Engineer: How does the starting antibody Fv sit on its target, the VapC ribonuclease Mb0625 from Mycobacterium bovis?

Target: MIVDTSAIIAILRDEDDAAAYADALANADVRRLSAASYLECGIVLDSQRDPVISRALDELIEEAEFVVEPVTERQARLARAAYADFGRGSGHPAGLNFGDCLSYALAIDRREPLLWKGNDFGHTGVQRALDRR

Starting design: VH: EVQLVQSGAEVKKPGSSVKVSCKASGYTFTDYHMHWVRQAPGQGLEWIGEIYPSSGSTKYNQKFKDRATLTVDKSTSTAYMELSSLRSEDTAVYYCARRLGRFLIRTGLVWGQGTLVTVSS VL: DIQMTQSPSSVSASVGDRVTITCKASQSISNYLAWYQQKPGKSPKLLIYKASTLQSGVPSRFSDSGSGTDFTLTISSLQPEDFATYFCQQYKSYPLTFGGGTKVEIK

Predicted structure:
């Protein structure tokens, strides 16, 4: 299972649906995080300058045993193609940004479902990990 | 170090209620779910329910749903389990047990010392 | 409810013996299994969770194998401090359920 930044942020900020994402993480055999998504999580949370939430990110990564996957050339090529098909300015309702394209690319490259929150990936045809638990 | 210290042994009559306390220390009480489990003499372990101290949200084993009440006092870092309409088959050691993981709902447990509740006429 | 069937109910063994304890779930629990050790008059102590992860401070002579429905706890070389009752527990679904226990005795 590939985990997007949006799911991690939902858990760490204790959003109303945090339990559903935590349950999806627990039910997976393996949890993969793009190195780009790891950095994105770090930037979003560490920019708050709150060591409690920064430490919570580290704790979640350790507890869930995330496999942090490198961004490969193949993934970069897949992400570029995803931006052409689904990116902002393509006319596609998904409107993927830079980080979204790399989460999508890892999911396609590994042929694994993606865990995300929000509307970004719903129209891309990527397999969704959260089946409504 | 994580410590779960439970209230002392109790002797109760059938039809009465018991309230067992579990004082937590060595960690942030509101970050981790607290479970309650019992063990009848010479018997296996039976899950009663869980409570999330931050919200007070509970989940019960259906067997105990009508008789068990789980609560917390965040100001004293103490969890409580109340069991009403006691019967002789409720004689057991009652444990509080903290969930090991903070974020994942499915991990192992870390246990308190137990509280013997004896129900006899 | 998921039933956990543990066998044997007791075993007599000598120090240095290899001991195996089996735990069977009535339906698949993936790897959501924990093992506990309980000594007389004491509370259970977590040994293994996620079917294969040793809790901190647990000796490497303890191991688990299996997934899905069939799990085996192995003590590779029994030590005097290992004489206790052992329980498996599933945490795949509610209610959480435990095996009936296996008492390991000195003989």
């Amino acid at each position: 299972m590939i985990v997007d930044t949006s799911a991690i942020i939902a858990i760490l900020r204790d959003e109303d649906d945090a339990a559903a994402y935590a349950d999806a993480l627990a039910n997976a055999d393996v949890r993969r995080l793009s190195a780009a998504s790891y950095l994105e999580c770090g930037i979003v949370l560490d920019s708050q300058r709150d060591p409690v939430i920064s430490r919570a990110l580290d704790e979640l990564i350790e507890e869930a045993e995330f496999v942090v996957e490198p961004v490969t050339e193949r993934q970069a090529r897949l992400a570029r193609a995803a931006y052409a098909d689904f990116g902002r300015g393509s006319g596609h309702p998904a409107g993927l940004n830079f980080g979204d394209c790399l989460s999508y690319a890892l999911a396609i490259d590994r042929r694994e479902p993606l865990l995300w929150k929000g509307n970004d990936f719903g129209h891309t045809g990527v397999q969704r990990a959260l089946d409504r638990r | 170090e994580v410590q779960l210290v439970q209230s002392g042994a109790e002797v109760k009559k059938p039809g009465s209620s018991v309230k067992v306390s579990c004082k937590a220390s060595g960690y942030t009480f509101t970050d981790y779910h607290m479970h309650w489990v019992r063990q009848a003499p010479g018997q296996g372990l039976e899950w009663i329910g869980e409570i999330y101290p931050s919200s007070g949200s509970t989940k019960y084993n259906q067997k105990f749903k009508d008789r068990a009440t789980l609560t917390v006092d965040k100001s004293t870092s103490t969890a409580y389990m109340e069991l009403s309409s006691l019967r002789s088959e409720d004689t057991a050691v009652y444990y509080c047990a903290r969930r090991l993981g903070r974020f994942l709902i499915r991990t192992g447990l870390v246990w308190g010392q137990g509280t013997l509740v004896t129900v006899s006429s | 409810d998921i039933q956990m069937t543990q066998s044997p109910s007791s075993v007599s063994a000598s120090v240095g013996d290899r001991v195996t304890i089996t735990c069977k779930a009535s339906q698949s629990i993936s790897n959501y299994l924990a093992w506990y050790q309980q000594k007389p008059g004491k509370s259970p102590k977590l040994l293994i969770y996620k079917a294969s992860t040793l809790q901190s401070g647990v000796p490497s002579r303890f191991s688990d194998s299996g997934s899905g429905t069939d799990f085996t706890l192995t003590i590779s070389s029994l030590q005097p401090e290992d004489f206790a009752t052992y329980f498996c527990q599933q945490y795949k679904s509610y209610p959480l359920t435990f095996g009936g226990g296996t008492k390991v005795e000195i003989k």

Analyst: Every structure and binding outcome here is a computational prediction, not a measurement. HC and LC mark the binder's heavy and light chains, each numbered sequentially.

CDR-H3 lies against the target's helices. HC F103 packs against target L12, A56, E59, L60 and E63, and HC L104 against target L25, E63 and A64. HC R102 and R106 form salt bridges with target E59 and D23, respectively, while the backbone of HC 102 to 104 hydrogen-bonds to target E63. Alongside, LC Y32 meets target A26 and N27, and LC K50 pairs with target E65.

Engineer: What does HC F103Y do?

Analyst: It is predicted to impair binding severely. The phenylalanine sits in a partly hydrophobic patch, whereas the tyrosine design has no reliable placement. The added hydroxyl may be hard to accommodate in this arrangement.

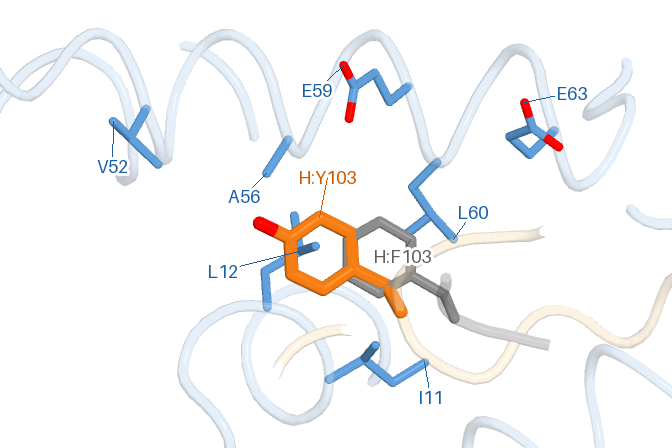
HC F103Y near target L12, E59, L60 and E63, with the old side chain gray, the new one orange and target residues blue. The close-ups each come from a single predicted structure, whose polar contacts are dashed; the description keeps to bonds found in a majority of the models.

Engineer: What about HC L104H/I105K/R106L with LC K92S?

Analyst: Predicted affinity decreases. HC I105 and LC K92 only graze the target, so losing the HC L104 packing or the HC R106 salt bridge seems the likelier cause. The new pose is uncertain, though, and no change is isolated.

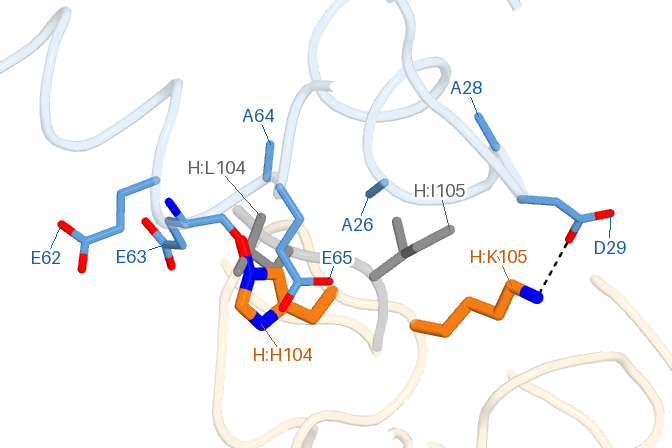
HC L104H/I105K, with the old binder overlaid on the new pose, near target A26, E63 and A64.

Engineer: And HC R106T alone?

Analyst: It is expected to help, and becomes the baseline. Threonine keeps the packing against target A26 but gives up arginine's bonds to target D23 and N27. The pose shifts, and the local contacts alone do not explain the gain.

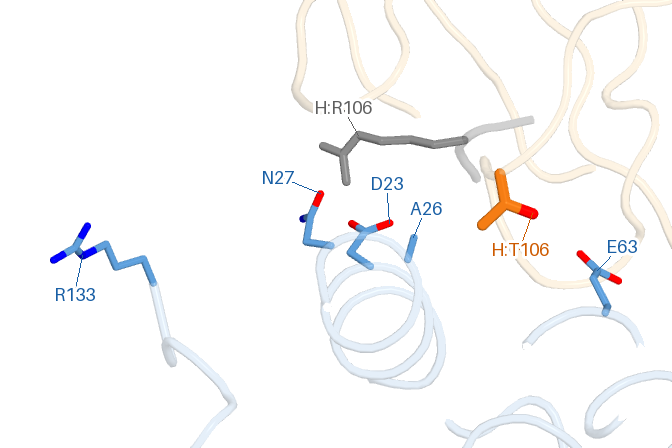
HC R106T with target D23, A26 and N27.

Engineer: How does LC Y94R fare on that baseline?

Analyst: It is predicted to hurt, with some doubt, and is left out. Tyrosine has no stable contact, while arginine forms a salt bridge with target D23. The pose shifts and adds hydrogen bonds elsewhere, including HC Y52 to target D14, so extra polar contacts need not mean a better design.

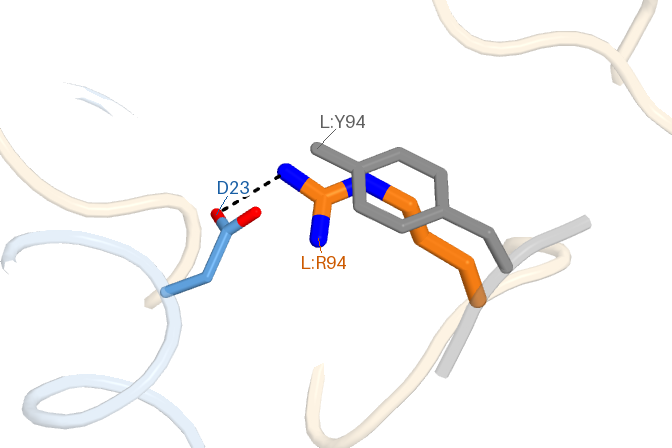
LC Y94R with target D23.

Engineer: What happens with HC G101N/F103Y/L104N/I105V?

Analyst: The set is predicted to be tolerated, with no clear gain, so the baseline stays. In a different pose, HC Y103 leaves target L12 and reaches L25 and A64. HC N101 and N104 hydrogen-bond to the backbone of target E63, HC N104 also bonds to target R31 and E65, and HC V105 pairs backbones with target A26. These polar contacts may offset the lost leucine packing.

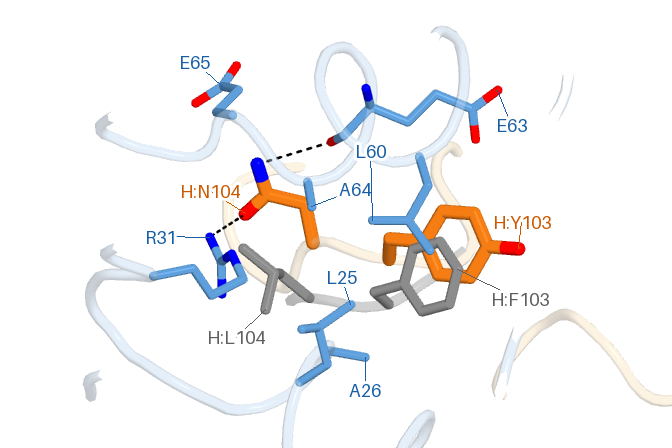
HC F103Y/L104N, with the old binder overlaid on the new pose, near target L25, R31, E63 and E65.

Engineer: What does HC G101H bring?

Analyst: It is predicted to be damaging. Glycine brushes target E63, and histidine finds no lasting partner. The pose shifts, bringing HC H33 and R99 to target E63, which suggests that the bulky ring favors a less suitable arrangement.

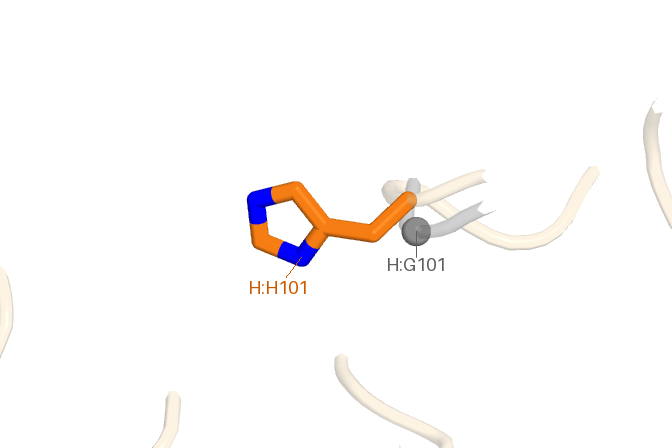
HC G101H, with the old binder overlaid on the new pose and no target residue close enough to draw.

Engineer: And HC F103Y, now with HC T106 in place?

Analyst: Predicted affinity again decreases sharply. Phenylalanine's fit against target L12 and L60 gives way to an uncertain pose, so this lone change fares poorly in both backgrounds.

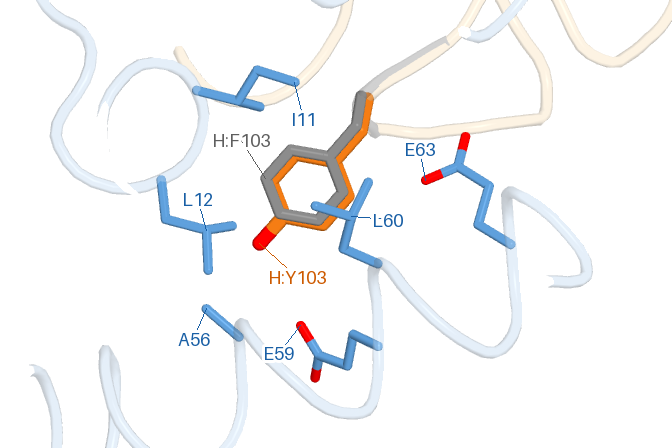
HC F103Y with target I11, L12, L60 and E63.

Engineer: How about HC R102H/F103I/L104N with LC S30N?

Analyst: That is expected to hurt badly. It replaces the arginine paired with target E59, both central hydrophobic side chains, and the serine bonded to target D29. No dependable pose emerges, and the blame cannot be divided.

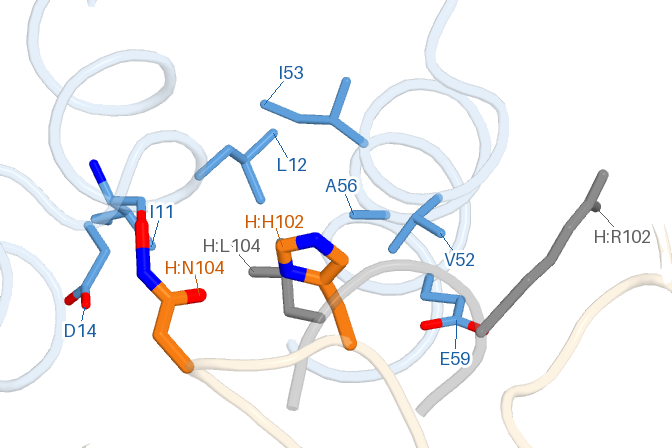
HC R102H/L104N, with the old binder overlaid on the new pose, near target L12, A56 and E59.

Engineer: What does HC L104I do?

Analyst: It is predicted to be highly damaging. Leucine rests against target A22, L25, E63 and A64, but the isoleucine design cannot be placed reliably. Isoleucine branches closer to the backbone, which may be awkward for the loop in this particular baseline.

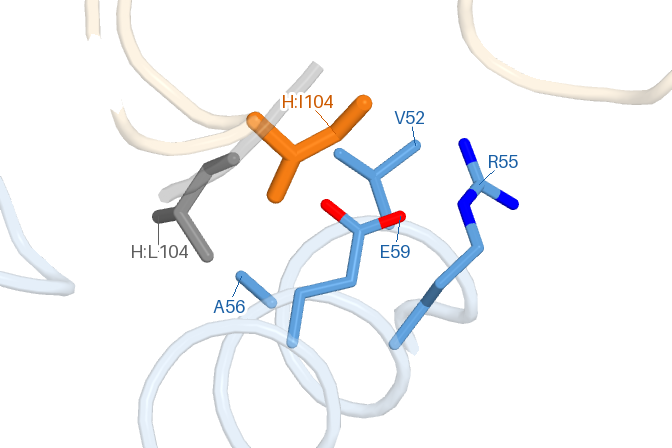
HC L104I, with the old binder overlaid on the new pose, near target V52, R55, A56 and E59.

Engineer: And HC R102F?

Analyst: It is predicted to impair binding greatly. Phenylalanine cannot replace arginine's salt bridge with target E59, and the pose becomes uncertain. A positive charge appears to suit this acidic stretch of helix.

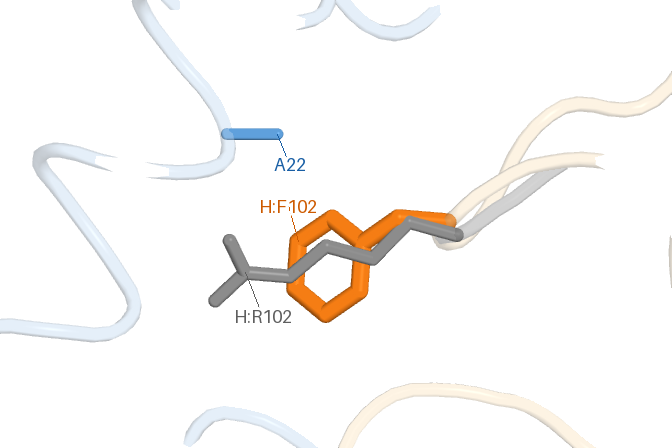
HC R102F, with the old binder overlaid on the new pose, near target A22.

Engineer: What about HC K59R, in CDR-H2?

Analyst: Predicted affinity increases, and it joins HC R106T in the baseline. Both side chains form a salt bridge with target D23. Arginine's broader charged group may offer better geometry for the same pairing.

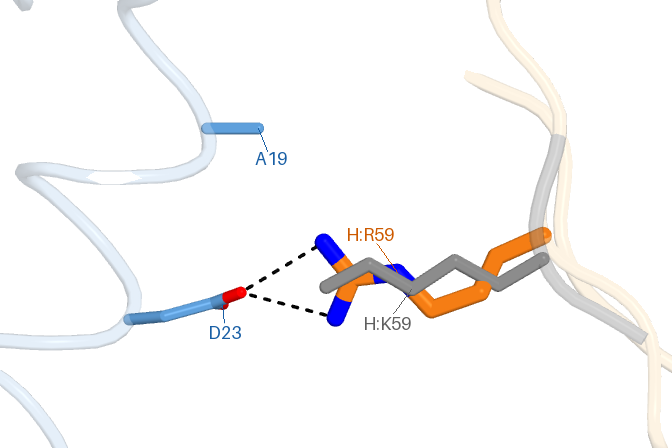
HC K59R with target A19 and D23.

Engineer: How does HC R59K/F103Y/L104I with LC Y32N fare?

Analyst: It is expected to hurt considerably. HC K59 keeps target D23 but lies near the like-charged target R133. LC N32 loses tyrosine's hydrogen bonds to target A26, A28 and R31. HC Y103 and I104 both remain packed, and the tyrosine even hydrogen-bonds to target E59, so no single cause stands out.

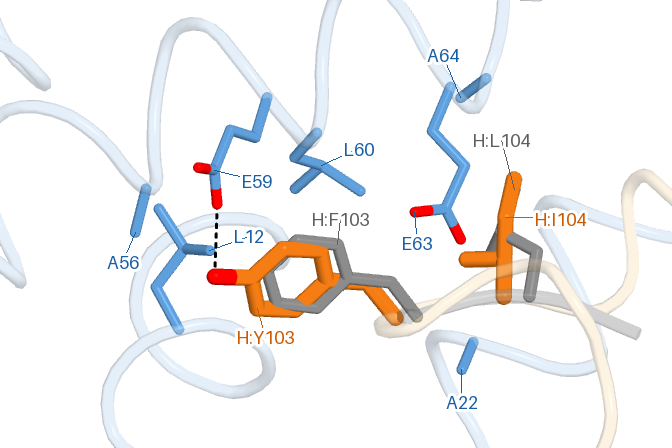
HC F103Y/L104I with target L12, A22, E59 and E63.

Engineer: And HC L104I/T106R/L109D with LC Y32N?

Analyst: This is predicted to improve binding greatly, and becomes the baseline. HC I104 packs against target L25, A26, E63 and A64, and HC R106 regains its salt bridge with target D23. Nearby, HC F103 reaches target I11, and HC I105 adds packing and a backbone hydrogen bond to target E63.

LC N32 only skims target A26, and neither residue at HC 109 makes a stable target contact. The loop may simply seat better with this combination. Credit belongs to the set, especially as it includes changes disfavored in earlier backgrounds.

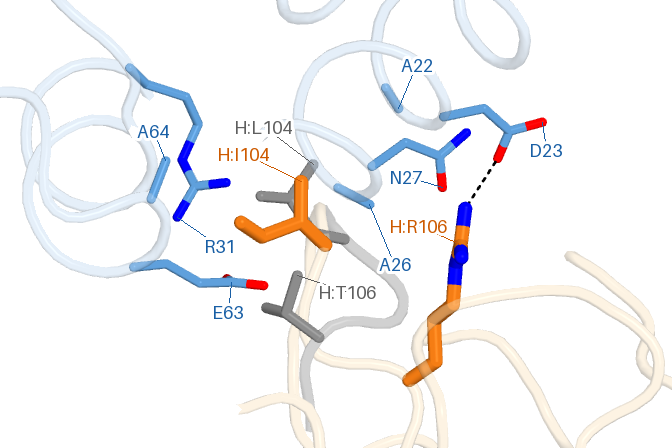
HC L104I/T106R with target D23, A26, E63 and A64.

Engineer: What follows from HC G101K/F103R/I104Q/R106K?

Analyst: Predicted affinity decreases steeply, with no trustworthy pose. Charged and polar side chains replace those covering target I11, L12, L25 and L60. Although the surrounding surface is acidic, extra positive charge apparently cannot substitute for that packing.

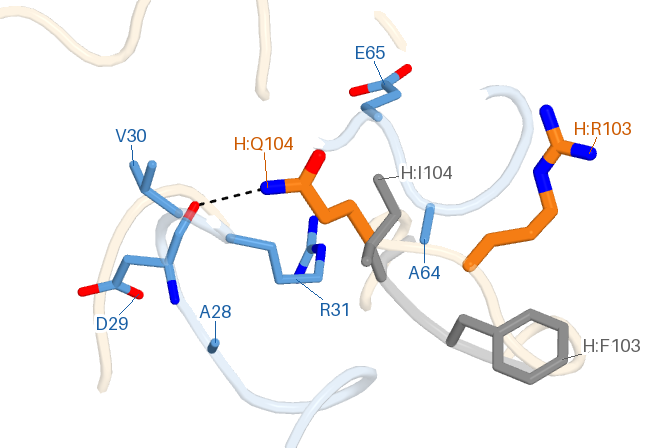
HC F103R/I104Q, with the old binder overlaid on the new pose, near target D29, R31 and E65.

Engineer: What about HC H33Y/R59K/I104L/D109L?

Analyst: It is predicted to be very damaging. HC 59 loses its salt bridge with target D23, and HC 104 no longer touches target A26. HC F103 also loses target I11, and HC I105 lets go of target E63. Undoing that seating plausibly matters, while HC 33 and 109 have no stable target contact before or after.

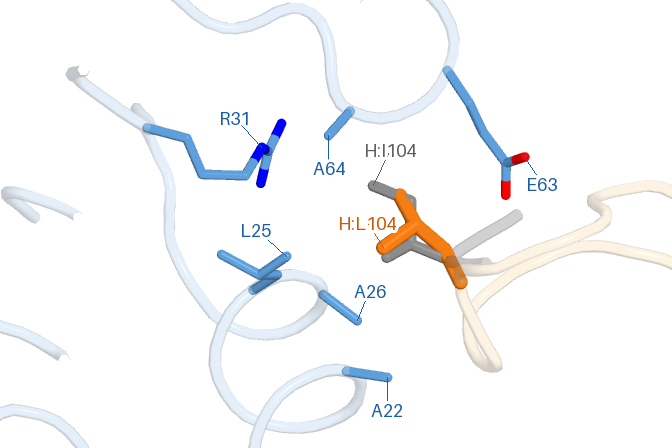
HC I104L with target L25, A26, E63 and A64.

Engineer: And HC I104R by itself?

Analyst: It is expected to hurt severely. Isoleucine covers the nonpolar side chains of target L25, A26 and A64, whereas arginine leaves the pose unresolved. A long, charged side chain probably fits that patch poorly.

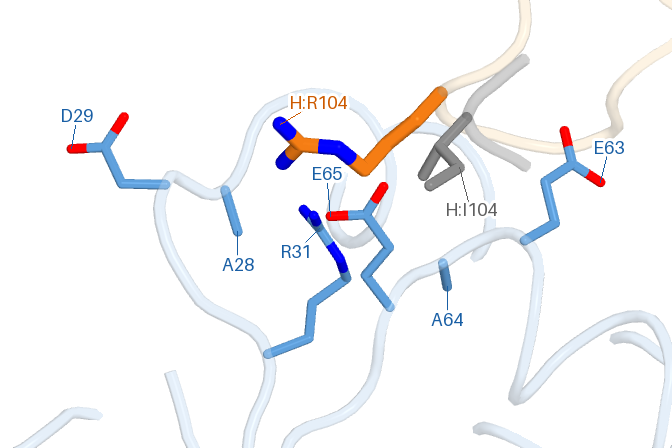
HC I104R, with the old binder overlaid on the new pose, near target R31, E63, A64 and E65.

Engineer: What does LC K92Q do?

Analyst: It is predicted to be tolerated, with little difference, and the baseline stays. Lysine bonds to the backbone of target N27 and pairs with target D29, while glutamine merely brushes N27. LC S30 also loses target D29, though a new hydrogen bond from HC R106 to target N27 may compensate.

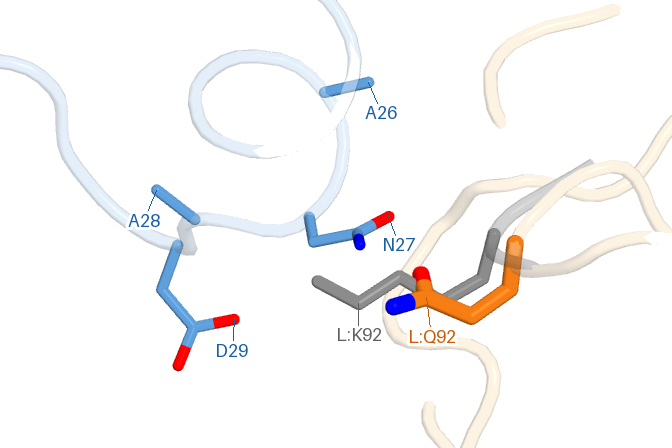
LC K92Q with target N27 and D29.

Engineer: Which design is best overall?

Analyst: The one carrying HC K59R/L104I/L109D and LC Y32N, with HC 106 back at its original arginine. Its predicted binding is far better than that of the starting design, and its interface is modelled with confidence.

Final design: VH: EVQLVQSGAEVKKPGSSVKVSCKASGYTFTDYHMHWVRQAPGQGLEWIGEIYPSSGSTRYNQKFKDRATLTVDKSTSTAYMELSSLRSEDTAVYYCARRLGRFIIRTGDVWGQGTLVTVSS VL: DIQMTQSPSSVSASVGDRVTITCKASQSISNNLAWYQQKPGKSPKLLIYKASTLQSGVPSRFSDSGSGTDFTLTISSLQPEDFATYFCQQYKSYPLTFGGGTKVEIK

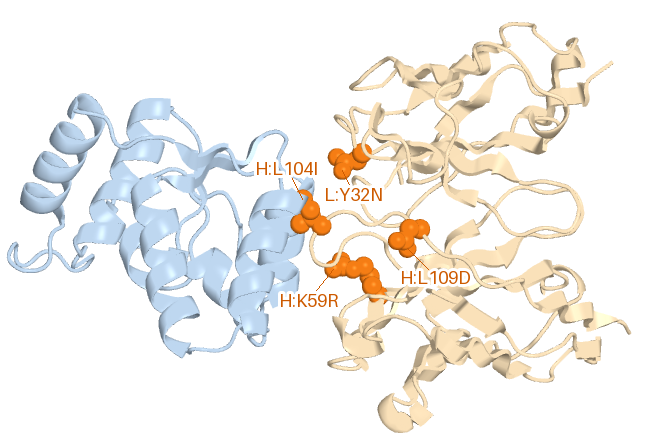
The whole final complex, with the target pale blue, the binder pale orange and side chains that differ from the start as orange spheres.

Engineer: So what does this target want from a binder?

Analyst: The predictions favor a CDR-H3 whose backbone, from HC 102 to 105, hydrogen-bonds to target E63 while its central side chains cover the hydrophobic patch. That means phenylalanine at HC 103, against target I11, L12 and L60, and an aliphatic residue at HC 104, against target L25 and A64. Whether leucine or isoleucine suits best depends on the other changes.

Around this core, they favor arginine at HC 102 for target E59 and at HC 59 for target D23. Arginine at HC 106 depends on context, and the charge at LC 92 appears dispensable. As lone changes, they disfavor histidine at HC 101, phenylalanine at HC 102, tyrosine at HC 103 and arginine at HC 104.